# An antibody Fv against a Pseudomonas PH domain-containing protein

Target sequence: MTPAEREHDAQLAEAYWATRERKTFAVDMAAGDGRKTTYHRTIYVRASTAQEATDWAREHRSMFNTPKQVGFRARLAGPMELGCTAR

Starting Fv, numbered sequentially along each chain: VH: EVQLQESGAELVRPGTSVKMSCKAAGYTFTSHYMGWVKQRPGHGLEWIGDIYPGTGGANYNEKFKGKATLTADTSSSTAYMQLSSLTSEDSALYYCARESWSIPFAYAYWGQGTLVTVSA VL: DIVMTQSPASLSASVGETVTITCRASENIESYLTWYQQKQGKSPQLLVYNANKLAEGVPSRFSGSGSGTQFSLKINSLQPEDFGSYYCQHFFHTPLTFGTGTKLEIK

In silico complex, binder last:
Amino acid sequence: MTPAEREHDAQLAEAYWATRERKTFAVDMAAGDGRKTTYHRTIYVRASTAQEATDWAREHRSMFNTPKQVGFRARLAGPMELGCTAR
Amino acid sequence: EVQLQESGAELVRPGTSVKMSCKAAGYTFTSHYMGWVKQRPGHGLEWIGDIYPGTGGANYNEKFKGKATLTADTSSSTAYMQLSSLTSEDSALYYCARESWSIPFAYAYWGQGTLVTVSA
Amino acid sequence: DIVMTQSPASLSASVGETVTITCRASENIESYLTWYQQKQGKSPQLLVYNANKLAEGVPSRFSGSGSGTQFSLKINSLQPEDFGSYYCQHFFHTPLTFGTGTKLEIK
Repeated sequence: MTPAEREHDAQLAEAYWATRERKTFAVDMAAGDGRKTTYHRTIYVRASTAQEATDWAREHRSMFNTPKQVGFRARLAGPMELGCTAR
Repeated sequence: EVQLQESGAELVRPGTSVKMSCKAAGYTFTSHYMGWVKQRPGHGLEWIGDIYPGTGGANYNEKFKGKATLTADTSSSTAYMQLSSLTSEDSALYYCARESWSIPFAYAYWGQGTLVTVSA
Repeated sequence: DIVMTQSPASLSASVGETVTITCRASENIESYLTWYQQKQGKSPQLLVYNANKLAEGVPSRFSGSGSGTQFSLKINSLQPEDFGSYYCQHFFHTPLTFGTGTKLEIK
């Protein structure tokens, strides 16, 4: 192996191990006018951390027809809610 | 009307544990994050963590991992925080606060606070 | 963790003056910033959400501004009931850290 090939293999190994620690996060997305909730949706994101799940949802917000100002909160998905969500 | 009623003041010895409660009313308890906030007299606010009562999933500030344990009892609509291995640094006023979707996720509703005093 | 730094730490002002309190985030938090007022002996109360939107019932003499890393709370024509402590908090991602606080004394 050349030095460049060894460096590339190390980068692939890092990506591989990252995917082995992924969890299902529930990301709540919400918006309102300060009094009434005008939007609320929960999506499920495979990620390693709550921050990663939230960042993914924020980057892809247009896919979910979110309002211009939407908030995000991630939590580990519960076993009951995963049982109610088909894979 | 949303109400958060915290448990009464605690006078406890160092090295022991204390468990305080936050009873919720006026909303669907299982559908909103409940946050916990520490305030020492004359100091600012510190975020301890939060819990989603519908699943019991909690997020912790790393500073409070091992110190604080957040739980919820959905049958009584009550959130709990336990503090372990108490020291004088744990003497503080502790708030529960509920997120609101309409402002999204900022704390619109606060309990009155639970005062914990740790003394020998 | 996102560190939230408020300035000034304390401030004295007379009734009728205009004051500005600042909050700086160590990372870009877009507009995911709230302001709270805490009067002595009371729980915090929400003033501003999403950086610049007033909570219900908050007088229009309060205004919030900023985005990214730099935020301000402005209080026009101070009233006696405005004294107390003011805190910012971000809700960009956990931990949802608070600012260091600003004590406003009327005089």

All structures and binding outcomes described here were computed by a structure prediction model, and none was measured.

## CDR-H1, CDR-H3 and the light-chain contacts

The first mutant combined heavy-chain Y33D and F105Y and was a far poorer predicted binder than the starting design. Y33 had hydrogen-bonded to target D28 and rested against R73 and R75, while F105 had covered target D28, A30, G71, F72 and R73. The mutant could not be placed reliably on the target. An aspartate near D28 may have been repelled, or the added hydroxyl at 105 may have lacked room. The starting sequence remained the working design.

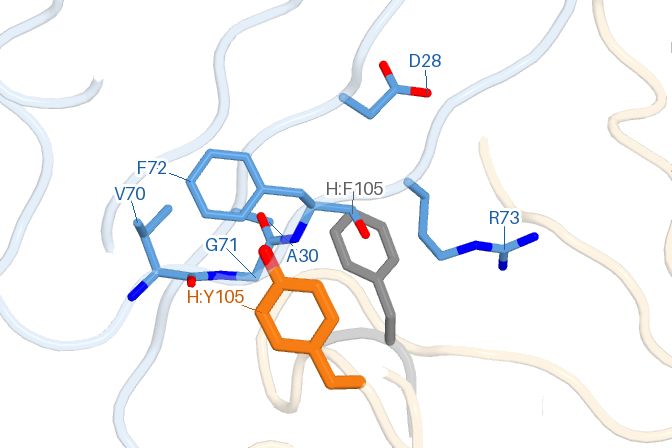
Heavy-chain F105Y overlaid on the earlier pose, with the old side chain gray, the new one orange, and target residues including D28, F72 and R73 blue. Dashes in these pictures mark polar contacts in a single prediction; the text follows the consensus of the predictions, so the two can differ.

Heavy-chain W101N with light-chain Y32Q left predicted binding essentially unchanged. W101 had lain against target A30, T37 and H40, whereas N101 made a backbone hydrogen bond with T37. Q32 preserved the tyrosine's hydrogen bond to the target V70 backbone but lost its contact with F72. Both rings appeared dispensable when polar contacts remained, though the pair was not adopted.

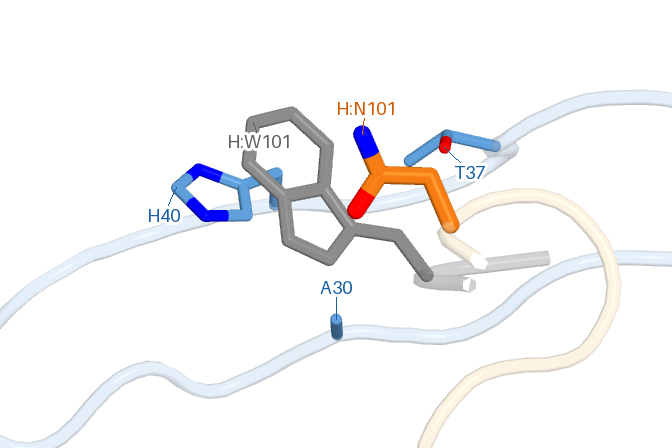
Heavy-chain W101N beside target A30, T37 and H40.

With light-chain P95R and L96Y, the predicted effect was strongly negative. P95 had made no stable contact with the target, and L96 had only grazed target R73, so lost contacts hardly explained why no dependable pose emerged. Replacing the proline and adding bulk may have distorted CDR-L3. Both mutations were dropped.

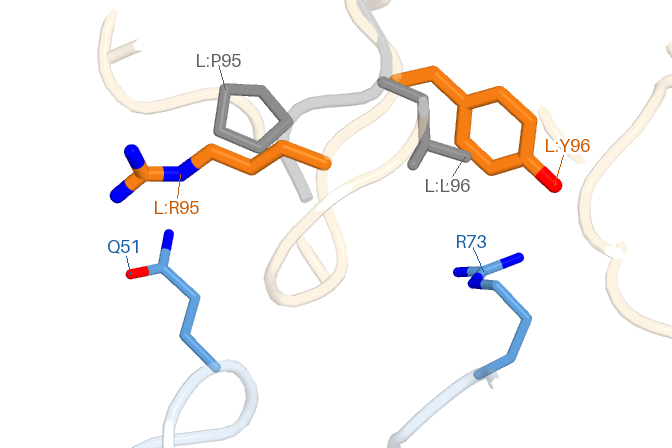
Light-chain P95R and L96Y overlaid on the earlier pose, with target Q51 and R73.

The light-chain Y49L and F92R mutant was predicted to bind much worse, and it was discarded with its position on the target unresolved. Framework residue Y49 had hydrogen-bonded to the backbone of target D33 and G34, which a leucine side chain cannot do. F92 had leaned on target R58 and held it through a backbone hydrogen bond. An arginine there would plausibly have met charge repulsion.

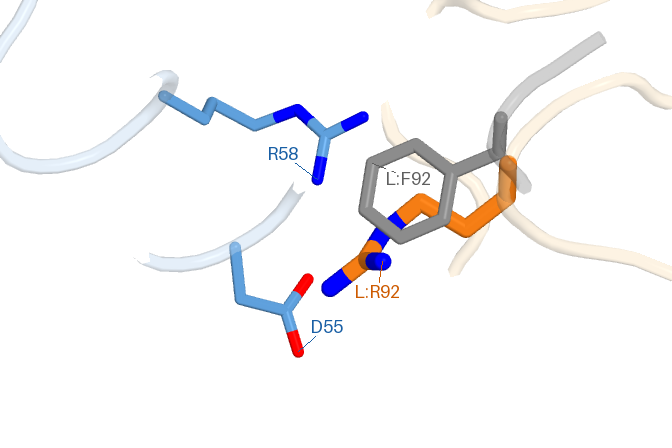
Light-chain F92R overlaid on the earlier pose, near target D55 and R58.

## Around target R73, R75 and R58

Heavy-chain Y33F together with G57E gave a better predicted binder. F33 gave up the hydrogen bond to target D28 but stayed against R73 and R75. In CDR-H2, where G57 had made no lasting contact, E57 lay along target R75 and L76 and hydrogen-bonded to the L76 backbone. Light-chain H93 also gained a hydrogen bond to target Q51. The glutamate's added reach was a plausible source of the gain, although it was not tested alone. This mutant became the working design.

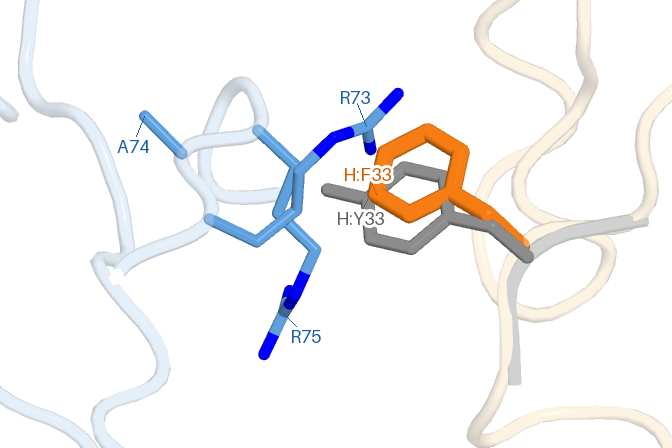
Heavy-chain Y33F with target R73, A74 and R75, the previous binder superimposed on the new pose.

The modelled interface deteriorated sharply with heavy-chain W101Q and F105V. Q101 still touched target A30 and T37 and formed a hydrogen bond to H40, but V105 retained only G71 from the phenylalanine's broad footprint. Heavy-chain F33 lost target R75, and light-chain Y49 lost its bonds to the D33 and G34 backbone. New contacts with target E7, A10 and Q69 did not compensate. Since position 101 had already tolerated an amide, the smaller side chain at 105 was the likelier cause. Neither mutation was kept.

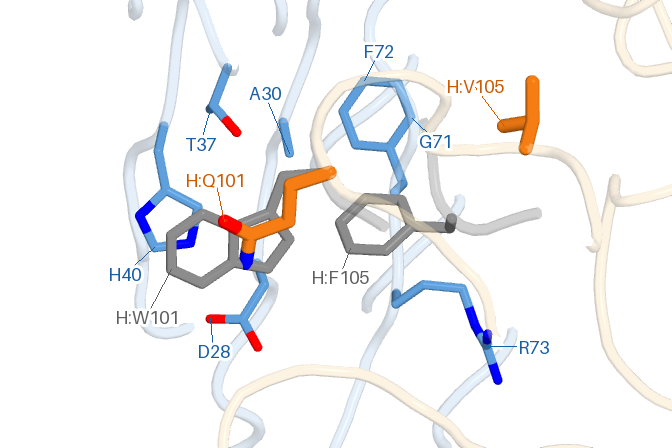
Heavy-chain W101Q and F105V among target D28, A30, T37, H40 and G71 to R73.

Predicted binding was far weaker for heavy-chain F33D with light-chain E30Y, a mutant that yielded no credible complex and was set aside. The mutations removed the ring lying against target R73 and R75 and the salt bridge from E30 to target R61. Aspartate might have seemed a natural partner for those arginines, but a flat ring may have suited their long side chains better.

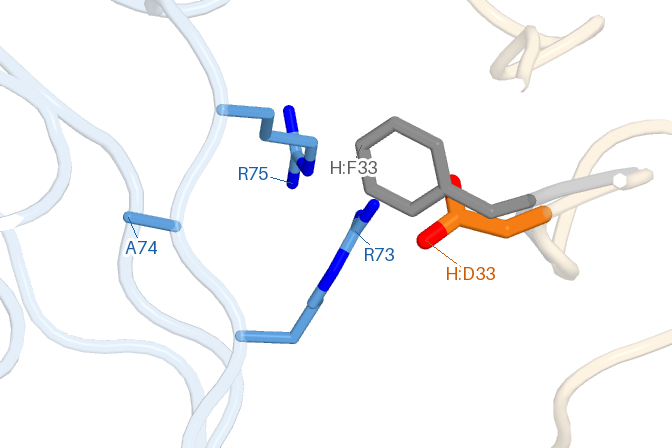
Heavy-chain F33D overlaid on the earlier pose, with target R73, A74 and R75.

Heavy-chain Y52R and F105Y also had a large negative predicted effect, leaving the binding mode uncertain and the working design unchanged. Y52 had rested on target R75, so arginine introduced a like charge there. F105Y had now appeared in both this mutant and the first, which suggested that the site around target D28 and F72 disfavored a hydroxyl, though each partner mutation could have been responsible.

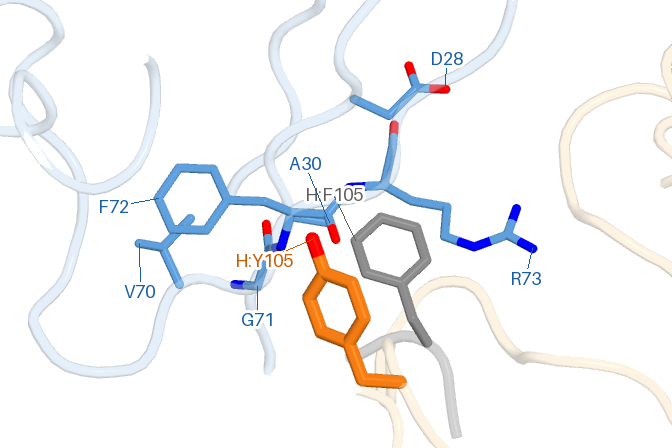
Heavy-chain F105Y overlaid on the earlier pose, with target D28, A30 and V70 to R73.

Pairing heavy-chain F33Y with light-chain F92P produced a much poorer predicted binder, which was not retained. The Fv moved to a different pose: Y33 met target R20 and R22 instead of R73 and R75, and residue 92 traded target R58 for a backbone hydrogen bond with T19. Tyrosine at 33 had supported the original pose in the starting design, so suspicion fell on the proline, which removed an aromatic surface and constrained the backbone.

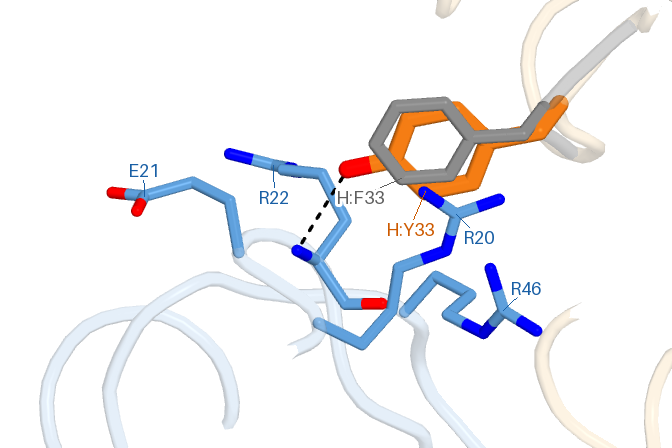
Heavy-chain F33Y with target R20, E21, R22 and R46, the previous binder superimposed on the new pose.

## CDR-H2 and the target's G34 loop

The heavy-chain Y52H and S102D mutant was predicted to bind far worse and was abandoned without a trustworthy pose. Histidine offered target R75 a smaller ring than tyrosine had. S102 had made a backbone-to-backbone hydrogen bond with target G34 and touched K36. Despite that lysine, aspartate may have fitted poorly so close to the loop's backbone carbonyls.

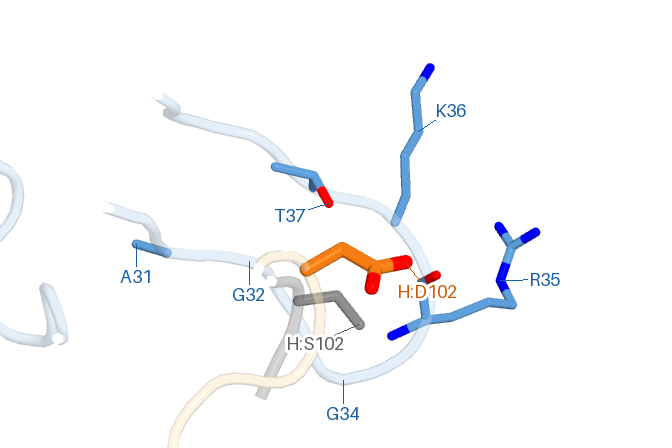
Heavy-chain S102D overlaid on the earlier pose, beside target G34, R35, K36 and T37.

Heavy-chain E57D plus light-chain F92R weakened predicted binding greatly, and no reliable arrangement was found. Aspartate kept the charge of E57 but may have been too short to reach the target L76 backbone. F92R again put a positive charge by target R58, so the effect of shortening could not be separated out. The working design kept E57 and F92.

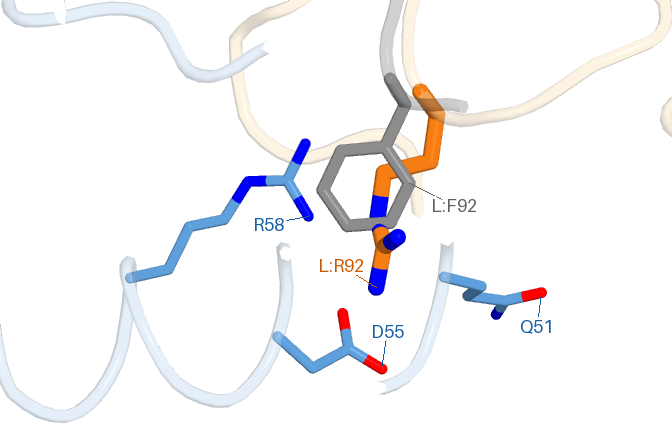
Light-chain F92R overlaid on the earlier pose, with target Q51, D55 and R58.

For heavy-chain E57P and P104K, the predicted effect was severely negative. Proline could not reproduce the glutamate's hydrogen bond to target L76. P104 had sat on target A30, A31 and G71, a largely nonpolar patch with little apparent compensation for a lysine's charge. The pose was too uncertain to distinguish these explanations, and the pair was dropped.

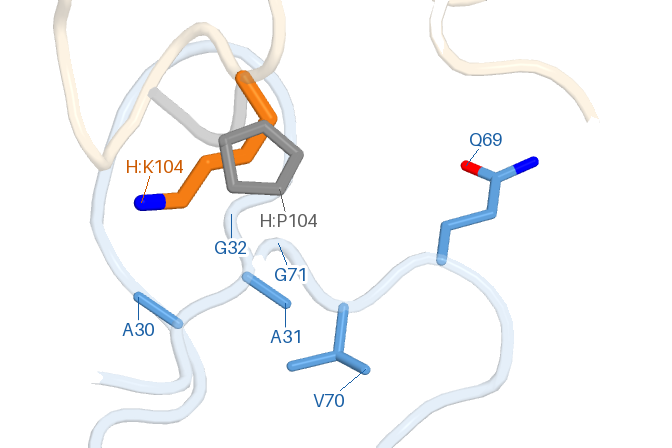
Heavy-chain P104K near target A30 to G32 and Q69 to G71.

Introducing heavy-chain W101D and S102G made the modelled interface deteriorate drastically, to the point that its geometry was unclear. W101 had covered target A30, T37 and H40, but asparagine had been tolerated there, so loss of the ring alone seemed an insufficient reason. The new charge may have been unfavorable, or glycine may have loosened the backbone that bonded to target G34. Neither was carried forward.

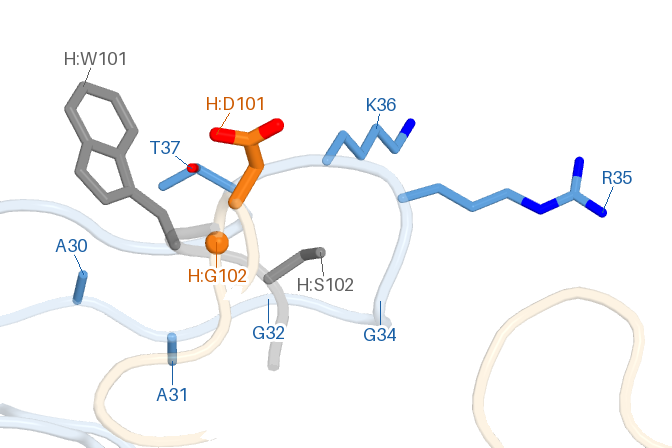
Heavy-chain W101D and S102G with target A30 to G32 and G34 to T37.

Heavy-chain E57N with light-chain L96I was a far poorer predicted binder, again with no well-defined pose, and was passed over. Asparagine lacked both the length and the charge of the glutamate beside target R75 and L76. L96 had only brushed target R73, but isoleucine's branching could have disturbed its loop. Every replacement of E57 had fared badly, though always in company with another mutation.

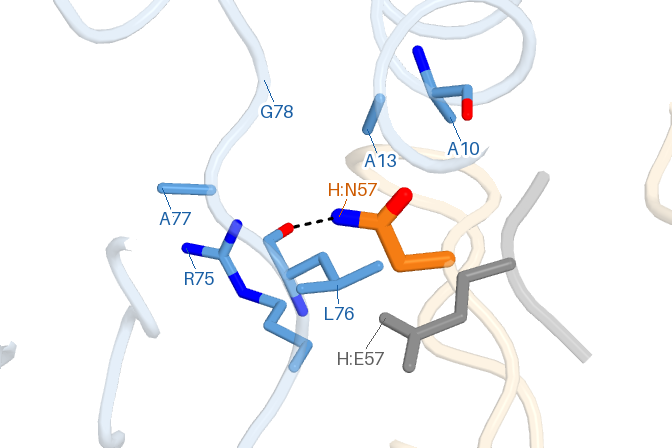
Heavy-chain E57N near target A10, A13 and R75 to G78.

## CDR-H3 and CDR-L3 near target Q69 to R73

Predicted binding was stronger with heavy-chain H32Y and I103V. Neither histidine nor tyrosine at 32 made a persistent target contact, and V103 rested on target G34 just as I103 had. The contacts therefore did not explain the gain. Both mutations entered the working design.

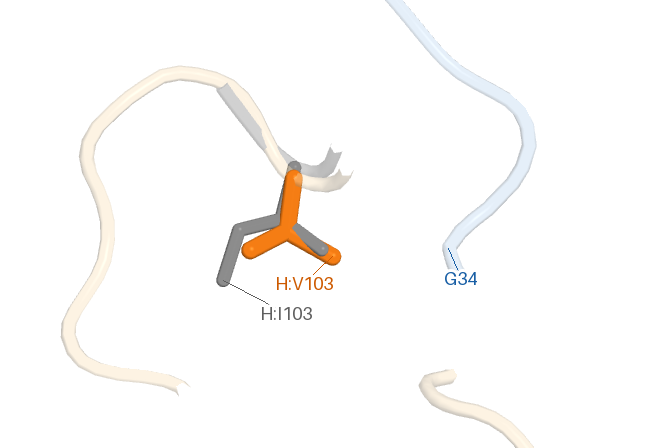
Heavy-chain I103V beside target G34.

The modelled interface improved with heavy-chain P104L and light-chain F91R. Proline had touched target A30, A31 and G71, whereas leucine lay against V70 and G71, a plausible hydrophobic fit. F91 had made only marginal contact with target R58, and R91 sat near the like charge of target R73. Light-chain Y49 and N50 also lost hydrogen bonds to the backbone of target D33 and Q69, respectively. These contacts did not clearly account for the result, but the pair was carried forward.

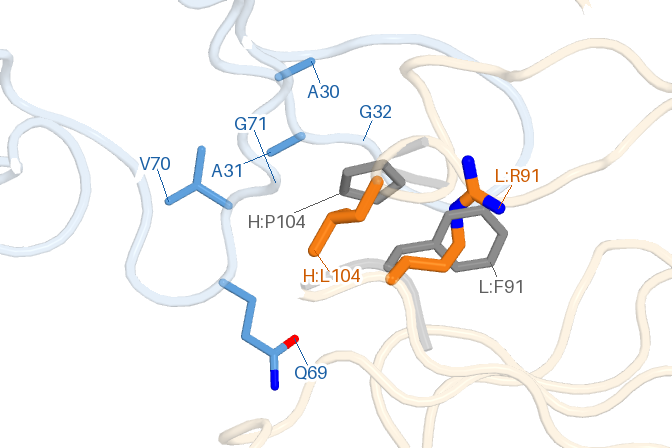
Heavy-chain P104L and light-chain F91R, with target A30 to G32 and Q69 to G71.

Heavy-chain L104Y and light-chain R91S had a roughly neutral predicted effect. Y104 kept target V70 and G71, added A31 and Q69, and hydrogen-bonded to the Q69 backbone. S91 removed the like charge near target R73 and made no steady contact. Heavy-chain S102 gained contacts with target G34, and light-chain Y49 recovered its bond to D33. The extra contacts brought no net benefit, so L104 and R91 stayed.

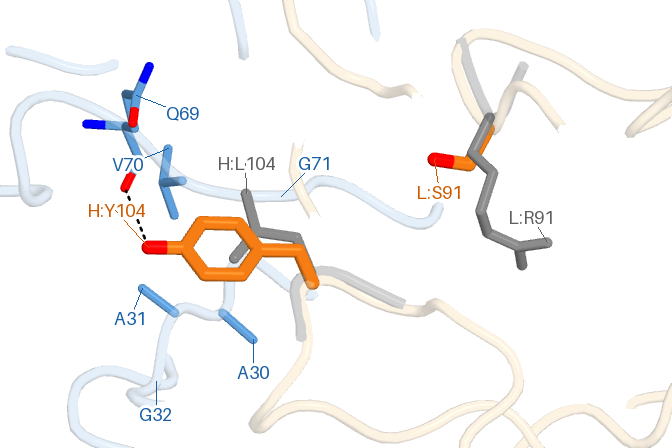
Heavy-chain L104Y and light-chain R91S, with target A30 to G32 and Q69 to G71.

The light-chain N52H and L96G mutant was predicted to bind about as well as the working design and did not replace it. Both residues at 52 only skimmed target Q69, glycine lost the faint contact of L96 with target R73, and light-chain N50 gained a hydrogen bond to Q69. The leucine side chain thus seemed to contribute little directly.

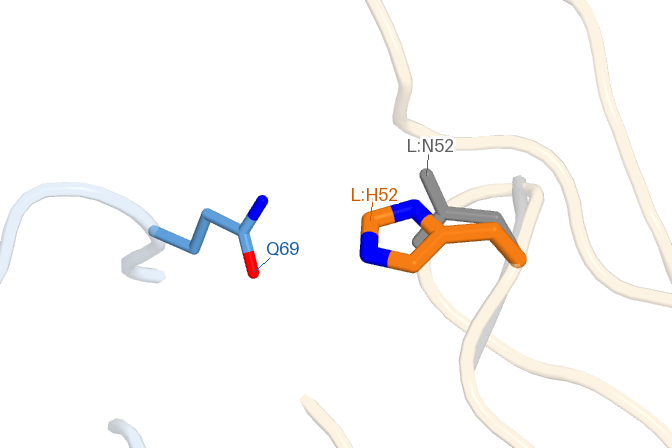
Light-chain N52H beside target Q69.

## The interface as a whole

The best design carried heavy-chain H32Y, Y33F, G57E, I103V and P104L with light-chain F91R. It was predicted to bind far better than the starting Fv, and its interface was modelled with confidence.

Final sequence: VH: EVQLQESGAELVRPGTSVKMSCKAAGYTFTSYFMGWVKQRPGHGLEWIGDIYPGTGEANYNEKFKGKATLTADTSSSTAYMQLSSLTSEDSALYYCARESWSVLFAYAYWGQGTLVTVSA VL: DIVMTQSPASLSASVGETVTITCRASENIESYLTWYQQKQGKSPQLLVYNANKLAEGVPSRFSGSGSGTQFSLKINSLQPEDFGSYYCQHRFHTPLTFGTGTKLEIK

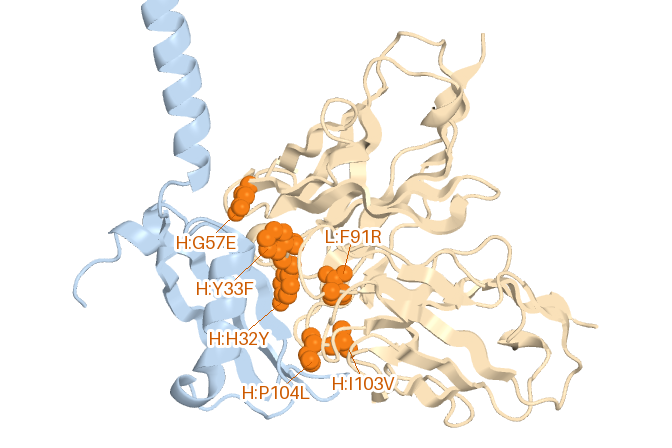
The final complex, with the target pale blue, the binder pale orange, and side chains that differ from the start as orange spheres.

The predictions favored a binder that surrounded target R73 and R75 with acids and rings. Heavy-chain D50 and E99, never varied, formed salt bridges to R73, while F33 and Y52 supplied aromatic surfaces and E57 reached the L76 backbone. In CDR-H3, the favored arrangement had phenylalanine at 105 across the target's strands, serine at 102 and a small hydrophobic residue at 103 against G34, and leucine or tyrosine at 104. On the light chain, Y49 held the G34 backbone, Y32 the V70 backbone, and F92 target R58. Heavy-chain 101 and light-chain 32 tolerated neutral amides in at least one combination.

The changes to avoid were those seen in the poorest predicted binders: aspartate at heavy-chain 33, 101 or 102, lysine at 104, replacement of heavy-chain Y52, E57 or F105, and loss of light-chain E30, Y49, F92 or P95. Because the mutations came in pairs, these remained inferences about individual positions. Positive charge facing the target's arginines generally looked unfavorable, with light-chain R91 an unexplained exception.